Interviewer: The target is the Inovirus-type Gp2 protein from Enterobacterales.

Target sequence: MNHSYTRASDDVSADAVSTRAFLQQAVDHYPRLAAFCFTLKLPYREAMSEYRSLILRFHTEVWQRTGEYSRQRQQVRQSSPPTILRWMWESASAPEYKIVLLMNLDTLGAWRDEVVQQEISGILREAWRTVTGTDSNVTSMASFIISRTERCSFSQPFSQLQTRVNEMVSPVMTARTGVVCP

Starting binder: DDDYNYLSFELEGESKSGKKYSFEQSSEYPKSGPITDEQREEFEEYRLIYIEIMEEPIEKANQ

Predicted starting complex, target first:
Amino acid sequence: MNHSYTRASDDVSADAVSTRAFLQQAVDHYPRLAAFCFTLKLPYREAMSEYRSLILRFHTEVWQRTGEYSRQRQQVRQSSPPTILRWMWESASAPEYKIVLLMNLDTLGAWRDEVVQQEISGILREAWRTVTGTDSNVTSMASFIISRTERCSFSQPFSQLQTRVNEMVSPVMTARTGVVCP
Amino acid sequence: DDDYNYLSFELEGESKSGKKYSFEQSSEYPKSGPITDEQREEFEEYRLIYIEIMEEPIEKANQ
């Protein structure tokens, strides 16, 4: 019954984060970042509020599934970092939205990176199918691993990610889900 | 950035088990004038939808 306490900024503020800064912060924060770039084909809806609801329910579904995936893949209880999802999406380009999802790769377990990429891609497709109730229309899936801990594993994948973000049509929404420390 | 206007909000929630959760969203709008009433209404809609849909998933995900 108790719900979130909220605060909103109405204009340009020091707390607002540009899409470029949002991306850079994710890259700077995690030694190994996983990025998933894809396009959602939106089913027809009468009102824009229904598209907003679809996207947010998609985010929630992905958050639940990736959290479960992470818990199953990690043996370390209580010390596991929480699943934090960082999203970027187009909000006015119906019927197709370009989406970027950024995640700490190390939250997803110690399996081979290619397996993790395939598993998360599957979660994204199933989440969209669940939310829409129809066959998934997730297209143009590409994933990147951006690592500062492995030689020659940063510049090229980060450049490719920047290109994908720069192709997004304004307005671009960004969002981050997280756990607040007590 | 001089080329964009921004809106942002932050939500904090607490599960029935006492776990605290936050959500932040920002929007980057091309600057063609002040933020419009339509843009403000759109952003408020995101906030209201999150409040509505996140309560149960937060409880379940943090079990």
């Amino acid at each position: 019954m108790n719900h979130s306490y909220t605060r909103a900024s109405d204009d340009v503020s020091a707390d607002a984060v540009s899409t470029r800064a949002f991306l850079q912060q994710a890259v700077d924060h995690y030694p190994r970042l996983a990025a998933f770039c894809f396009t959602l084909k939106l089913p027809y809806r009468e009102a824009m509020s229904e598209y907003r609801s679809l996207i947010l329910r998609f985010h929630t579904e992905v958050w639940q599934r990736t959290g479960e995936y992470s818990r199953q893949r990690q043996q370390v209880r209580q010390s596991s970092p929480p699943t934090i999802l960082r999203w970027m999406w187009e909000s006015a380009s119906a019927p197709e939205y370009k989406i970027v999802l950024l995640m700490n790769l190390d939250t997803l377990g110690a399996w081979r990176d290619e397996v993790v990429q395939q598993e998360i891609s599957g979660i994204l497709r199933e989440a969209w199918r669940t939310v829409t109730g129809t066959d998934s229309n997730v297209t143009s899936m590409a994933s990147f691993i951006i690592s500062r801990t492995e030689r020659c594993s940063f510049s090229q994948p980060f450049s490719q990610l920047q290109t994908r973000v720069n192709e997004m049509v304004s307005p671009v929404m960004t969002a981050r889900t997280g756990v607040v420390c007590p | 950035d001089d080329d964009y206007n921004y809106l942002s909000f932050e939500l904090e929630g607490e599960s029935k088990s006492g776990k605290k959760y936050s959500f932040e969203q920002s929007s980057e709008y091309p600057k063609s004038g002040p933020i419009t009433d339509e843009q403000r209404e759109e952003f408020e809609e995101y906030r209201l939808i999150y409040i509505e849909i996140m309560e149960e998933p937060i409880e379940k995900a943090n079990q």

Every structure here is modeled, and every effect on binding is a prediction rather than a measurement.

What comes of the first step, the binder mutations L7->Q + E42->Q?

Designer: Predicted binding is much weaker. Binder E42 originally forms a salt bridge with target R52, while binder L7 only grazes the target. Neutral glutamine cannot keep that charge pair, a possible cause, but the variant has no reliable pose. The starting design stays.

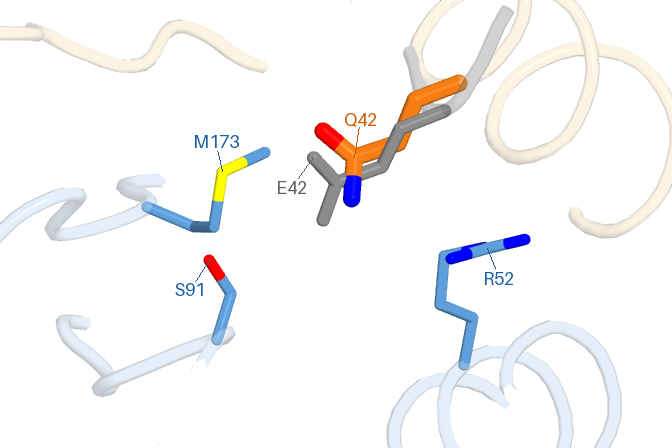
E42->Q near target R52, S91 and M173, with the old side chain gray, the new one orange and target residues blue. In every panel, a dashed line is a polar contact in that particular model; a bond that most other predictions lack is treated as absent in the text.

Interviewer: What about E10->G + Y46->H?

Designer: That is computed to be strongly unfavorable. The binder's helical Y46 rests against target R52, L56, W89 and M173. Histidine may cover that patch poorly, and glycine may loosen the binder's first strand, though the new contacts are uncertain.

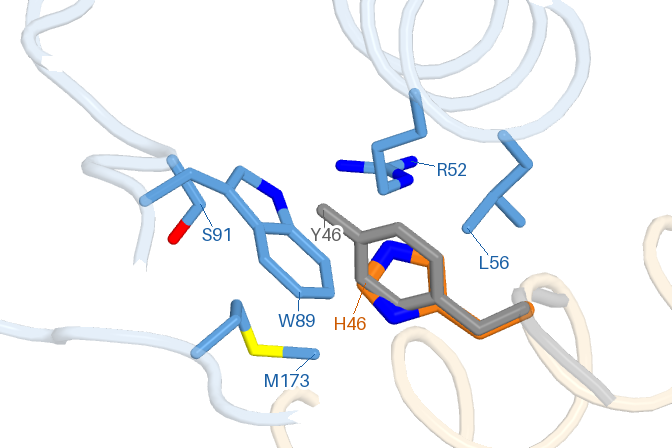
Y46->H beside target R52, L56, W89 and M173.

Interviewer: And Y21->F + S27->T?

Designer: Binding is less likely, by the model. Binder Y21 lies against target W63 and V179, whereas phenylalanine only skims the surface. Threonine keeps serine's contact with target M173, but neighboring binder E28 loses its backbone hydrogen bond to target V172.

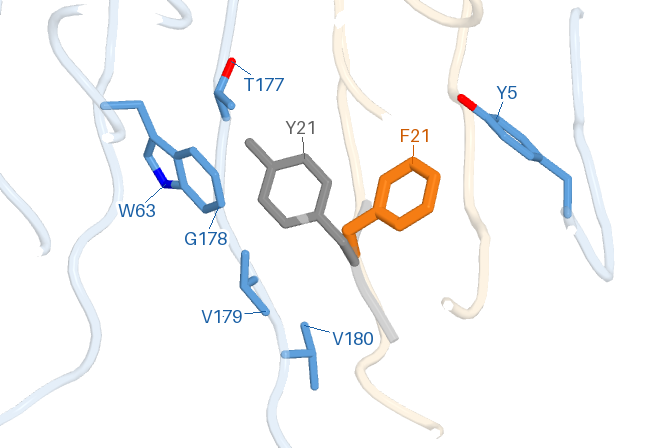
Y21->F near target W63 and V179.

Interviewer: How does E28->T + E55->L fare?

Designer: It gives far weaker predicted binding, with no dependable pose. Binder E28 hydrogen-bonds to both backbone and side chain of target T19, which shorter threonine may not reach. Binder E55 only brushes target M1.

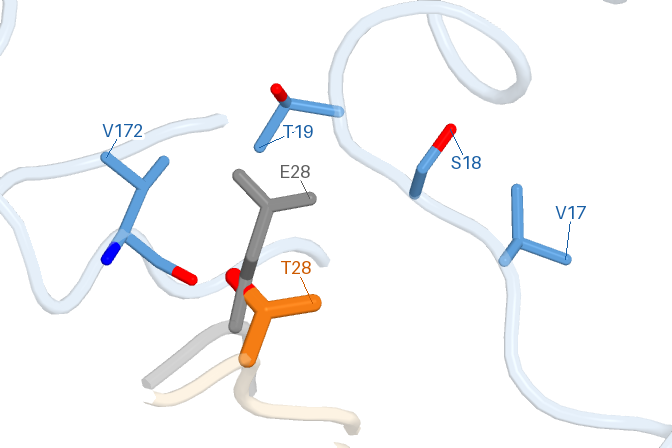
E28->T laid onto the earlier pose, near target T19 and V172.

Interviewer: What does Y29->F + I53->L do?

Designer: The pair is computed to be unfavorable. Binder position 29 loses its contact with target P171, while leucine still meets target L56 and R57. That suggests the tyrosine matters, without isolating it.

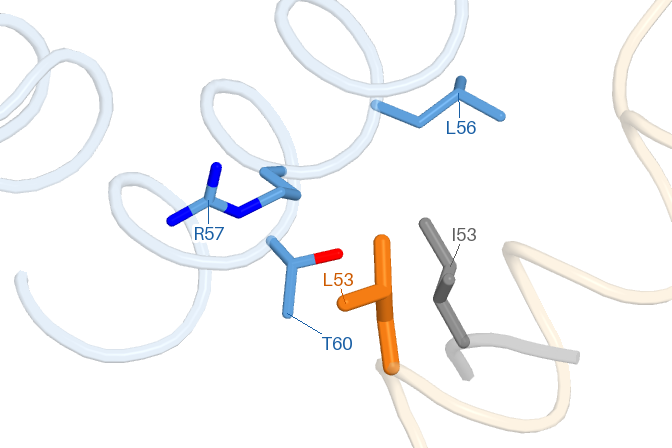
I53->L beside target L56, R57 and T60.

Interviewer: And S27->T + R47->K?

Designer: Predicted binding weakens, and the pose becomes uncertain. Originally, binder S27 touches target M173 and binder R47 hydrogen-bonds to target T6. Lysine keeps the charge but may not reproduce arginine's bonding geometry.

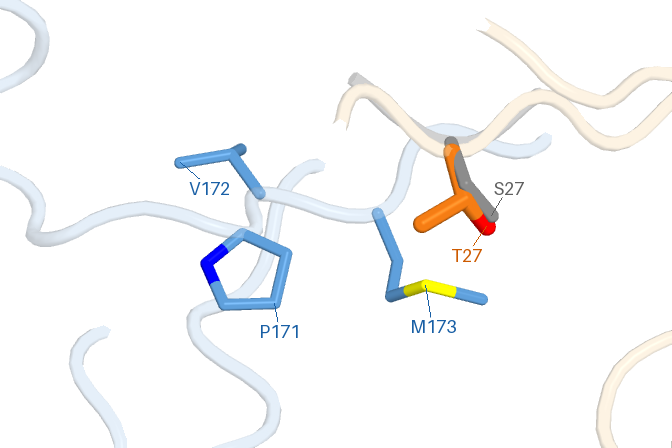
S27->T near target P171, V172 and M173.

Interviewer: What happens with F23->W + R40->P?

Designer: The model makes binding much less likely and settles on no clear pose. Tryptophan may crowd binder F23's site against target A175 and T177. Binder R40 hardly touches the target, but proline could disrupt its helix.

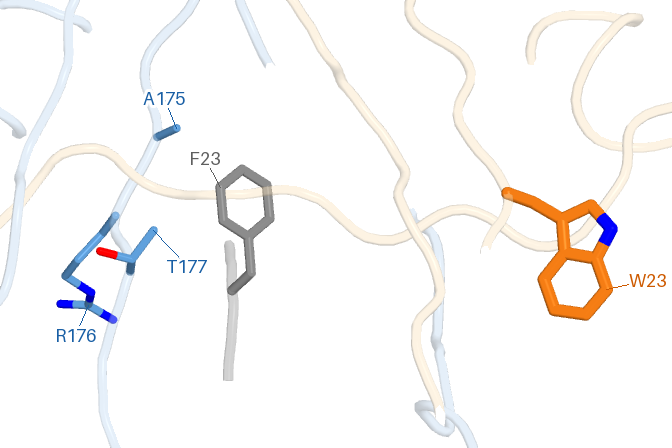
F23->W laid onto the earlier pose, near target A175 and T177.

Interviewer: How about E10->D + E55->R?

Designer: This step is computed to be unfavorable. Both binder glutamates make only glancing contact and the variant cannot be placed reliably, so the contacts don't explain it.

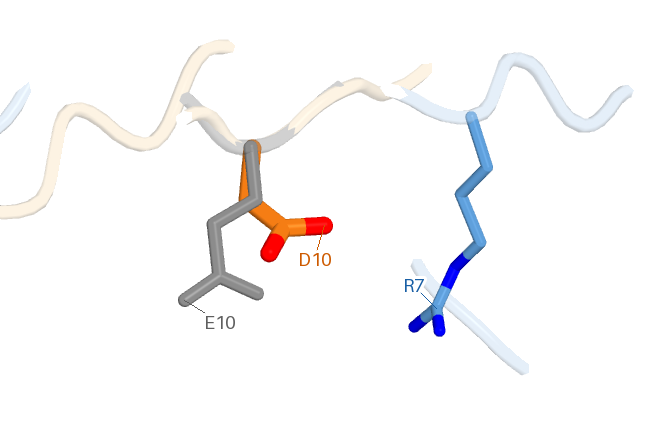
E10->D beside target R7.

Interviewer: And E14->H + A61->E?

Designer: Predicted binding is far weaker, again without a trustworthy pose. Binder E14 grazes target N2 and binder A61 has no consistent contact, leaving the cause unclear.

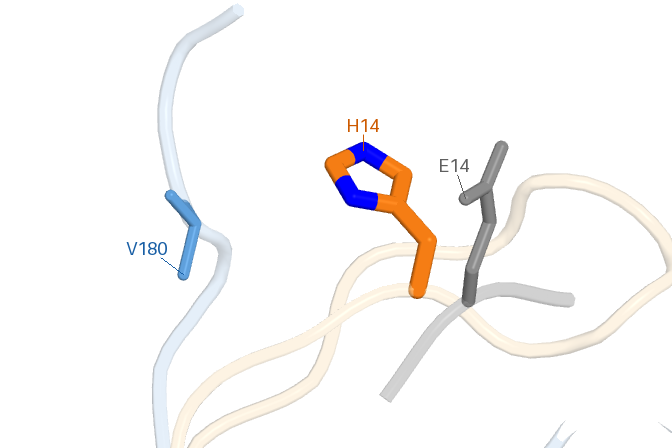
E14->H laid onto the earlier pose, near target V180.

Interviewer: What comes of E12->I + Q25->A?

Designer: Predicted binding is stronger, so both mutations carry forward in the best design so far. Isoleucine, like the glutamate, makes only light contact, now including target C181. Alanine keeps target A175 but gives up W89. Elsewhere, binder K20 and S22 gain backbone hydrogen bonds to target C181 and V179. Better strand pairing may explain the gain, though neither mutation can be credited alone.

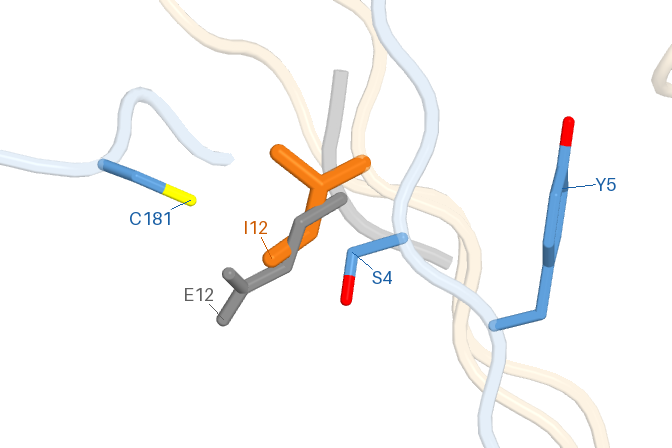
E12->I near target S4, Y5 and C181.

Interviewer: On that design, what does I53->D + P57->H do?

Designer: It is less likely to bind, by the model. Binder I53 sits against target L56, R57 and T60; aspartate trades that for a hydrogen bond to T60. Histidine keeps target W63 but loses proline's contacts with T60 and Q64, and the pose shifts. This helix face probably prefers nonpolar packing.

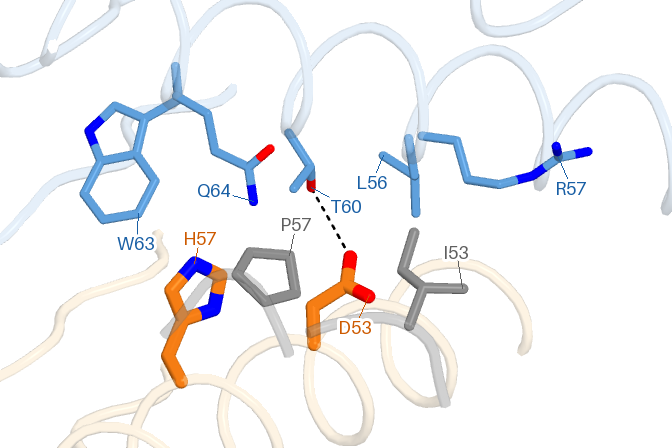
I53->D + P57->H near target L56, T60 and W63.

Interviewer: And S26->T + E55->K?

Designer: This is computed to be favorable and becomes the best design so far, keeping both mutations. Threonine preserves the backbone hydrogen bond to target T174, and its branched side chain generally suits strands. Binder position 55 leaves target M1 and just brushes N2. Binder E10 and I12 gain backbone bonds to target R7 and Y5, perhaps outweighing lost packing on target A16, W89 and A175.

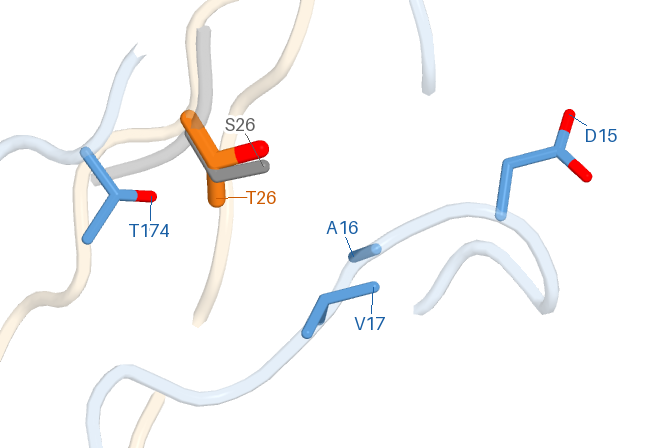
S26->T near target V17 and T174.

Interviewer: From there, what about Y21->F + P30->D?

Designer: Predicted binding is weaker. Phenylalanine keeps target W63 and exchanges V180 for V179, while aspartate loosens proline's contact with target S170. Binder S8 also loses its backbone bond to target S9. Either mutation could be responsible.

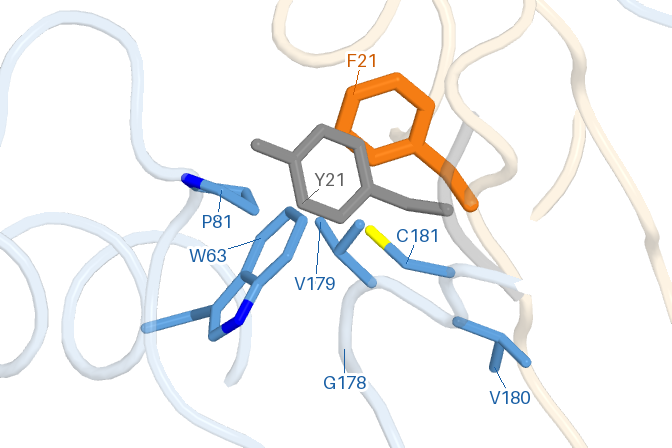
Y21->F near target W63, V179 and V180.

Interviewer: How does K16->N + T26->M fare?

Designer: It is computed to be highly unfavorable. Binder position 16 stays peripheral. Methionine keeps the backbone bond to target T174 and adds contact with V17, but binder K20 switches its backbone partner from target C181 to V180. That slip may cost more than the added contact provides.

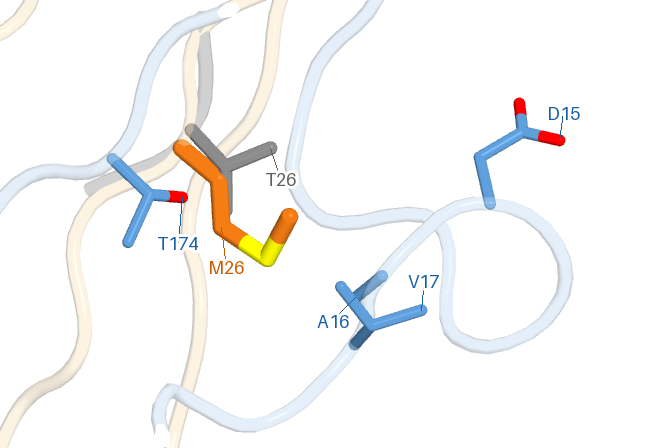
T26->M beside target V17 and T174.

Interviewer: And F23->H + S27->W?

Designer: Binding becomes far less likely, by the model. Binder F23 nestles against target W63 and T177, whereas histidine only hydrogen-bonds to T177. Tryptophan gains packing on target P171 and M173, but the pose shifts and binder S8, E10 and I12 lose backbone bonds to the target, plausibly the greater loss.

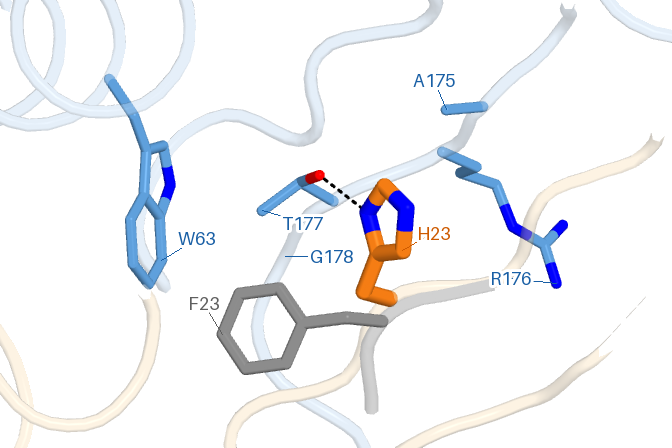
F23->H near target W63 and T177.

Interviewer: What follows from Y6->E + T26->H?

Designer: Much weaker predicted binding. Glutamate loses the tyrosine's contacts with target A16 and S18, although histidine keeps the backbone bond to target T174. The pose moves, and binder S8 and E10 lose their backbone pairing. The aromatic ring may help anchor that strand.

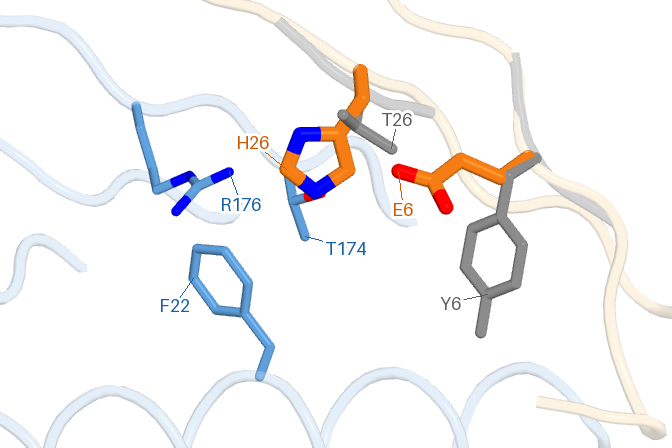
Y6->E + T26->H, with the old binder laid onto the new pose, near target F22, T174 and R176.

Interviewer: What about E24->Y + R47->M?

Designer: The step is computed to be unfavorable. Tyrosine keeps the backbone bond to target R176 and reaches target D15's backbone, but forfeits the salt bridge with R176. Methionine loses arginine's hydrogen bond to target T6, and the binder's first strand slips by one residue. Those polar contacts may help hold the alignment.

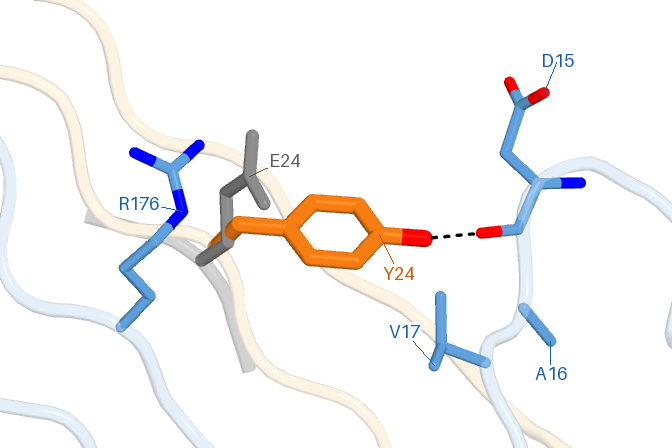
E24->Y near target D15 and R176.

Interviewer: And S27->L + I53->L?

Designer: Predicted binding is weaker. Binder L27 gains packing on target M173, and binder L53 keeps target L56 and R57. However, binder K20 again shifts from target C181 to V180, which may offset the added packing.

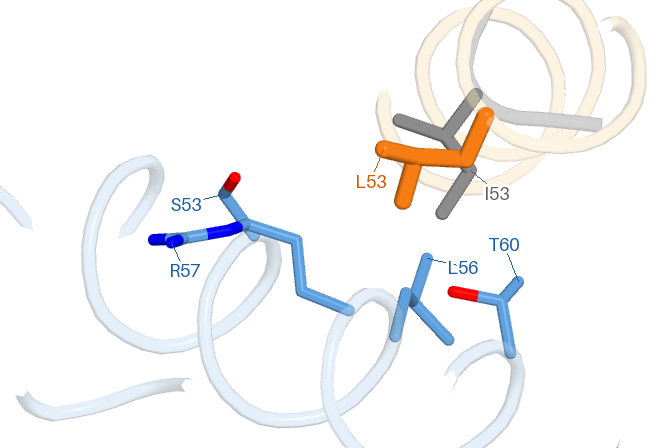
I53->L near target L56 and R57.

Interviewer: Which design is best overall?

Designer: The one carrying E12->I + Q25->A + S26->T + E55->K. Its predicted binding is far stronger than the starting design's, and its interface is modeled with confidence.

Final sequence: DDDYNYLSFELIGESKSGKKYSFEATSEYPKSGPITDEQREEFEEYRLIYIEIMKEPIEKANQ

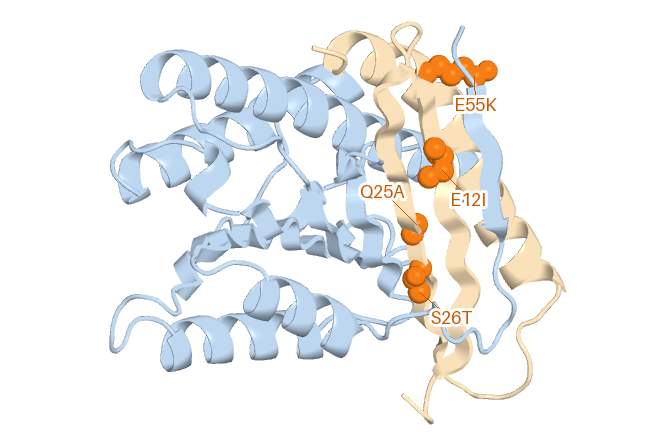
The final complex, with the target pale blue, the binder pale orange and side chains that differ from the start as orange spheres.

Interviewer: What does this target want from a binder?

Designer: The predictions favor two strands pairing with the target's backbone: binder positions 8 to 14 along target H3 to S9, and binder positions 20 to 28 along target V172 to C181. Branched I12 and T26 and small A25 fit these binder strands, though mutations come in pairs, so individual preferences are inferences.

They also favor aromatic side chains: binder Y21 and F23 against target W63, binder Y6 against target A16 and S18, and binder Y46 against target L56 and M173. Nonpolar binder I49, I53, M54 and P57 cover the target helix from R52 to Q64. The polar contacts to keep are binder E24 with target R176, binder E28 with target T19, binder R47 with target T6, and acidic side chains near target R52.

The predictions argue against charge on the nonpolar helix face, new glycines in strands or prolines in the helix, and bulky replacements at binder positions 23, 26 and 27. An added side-chain contact appears to be a poor trade when the backbone pairing slips.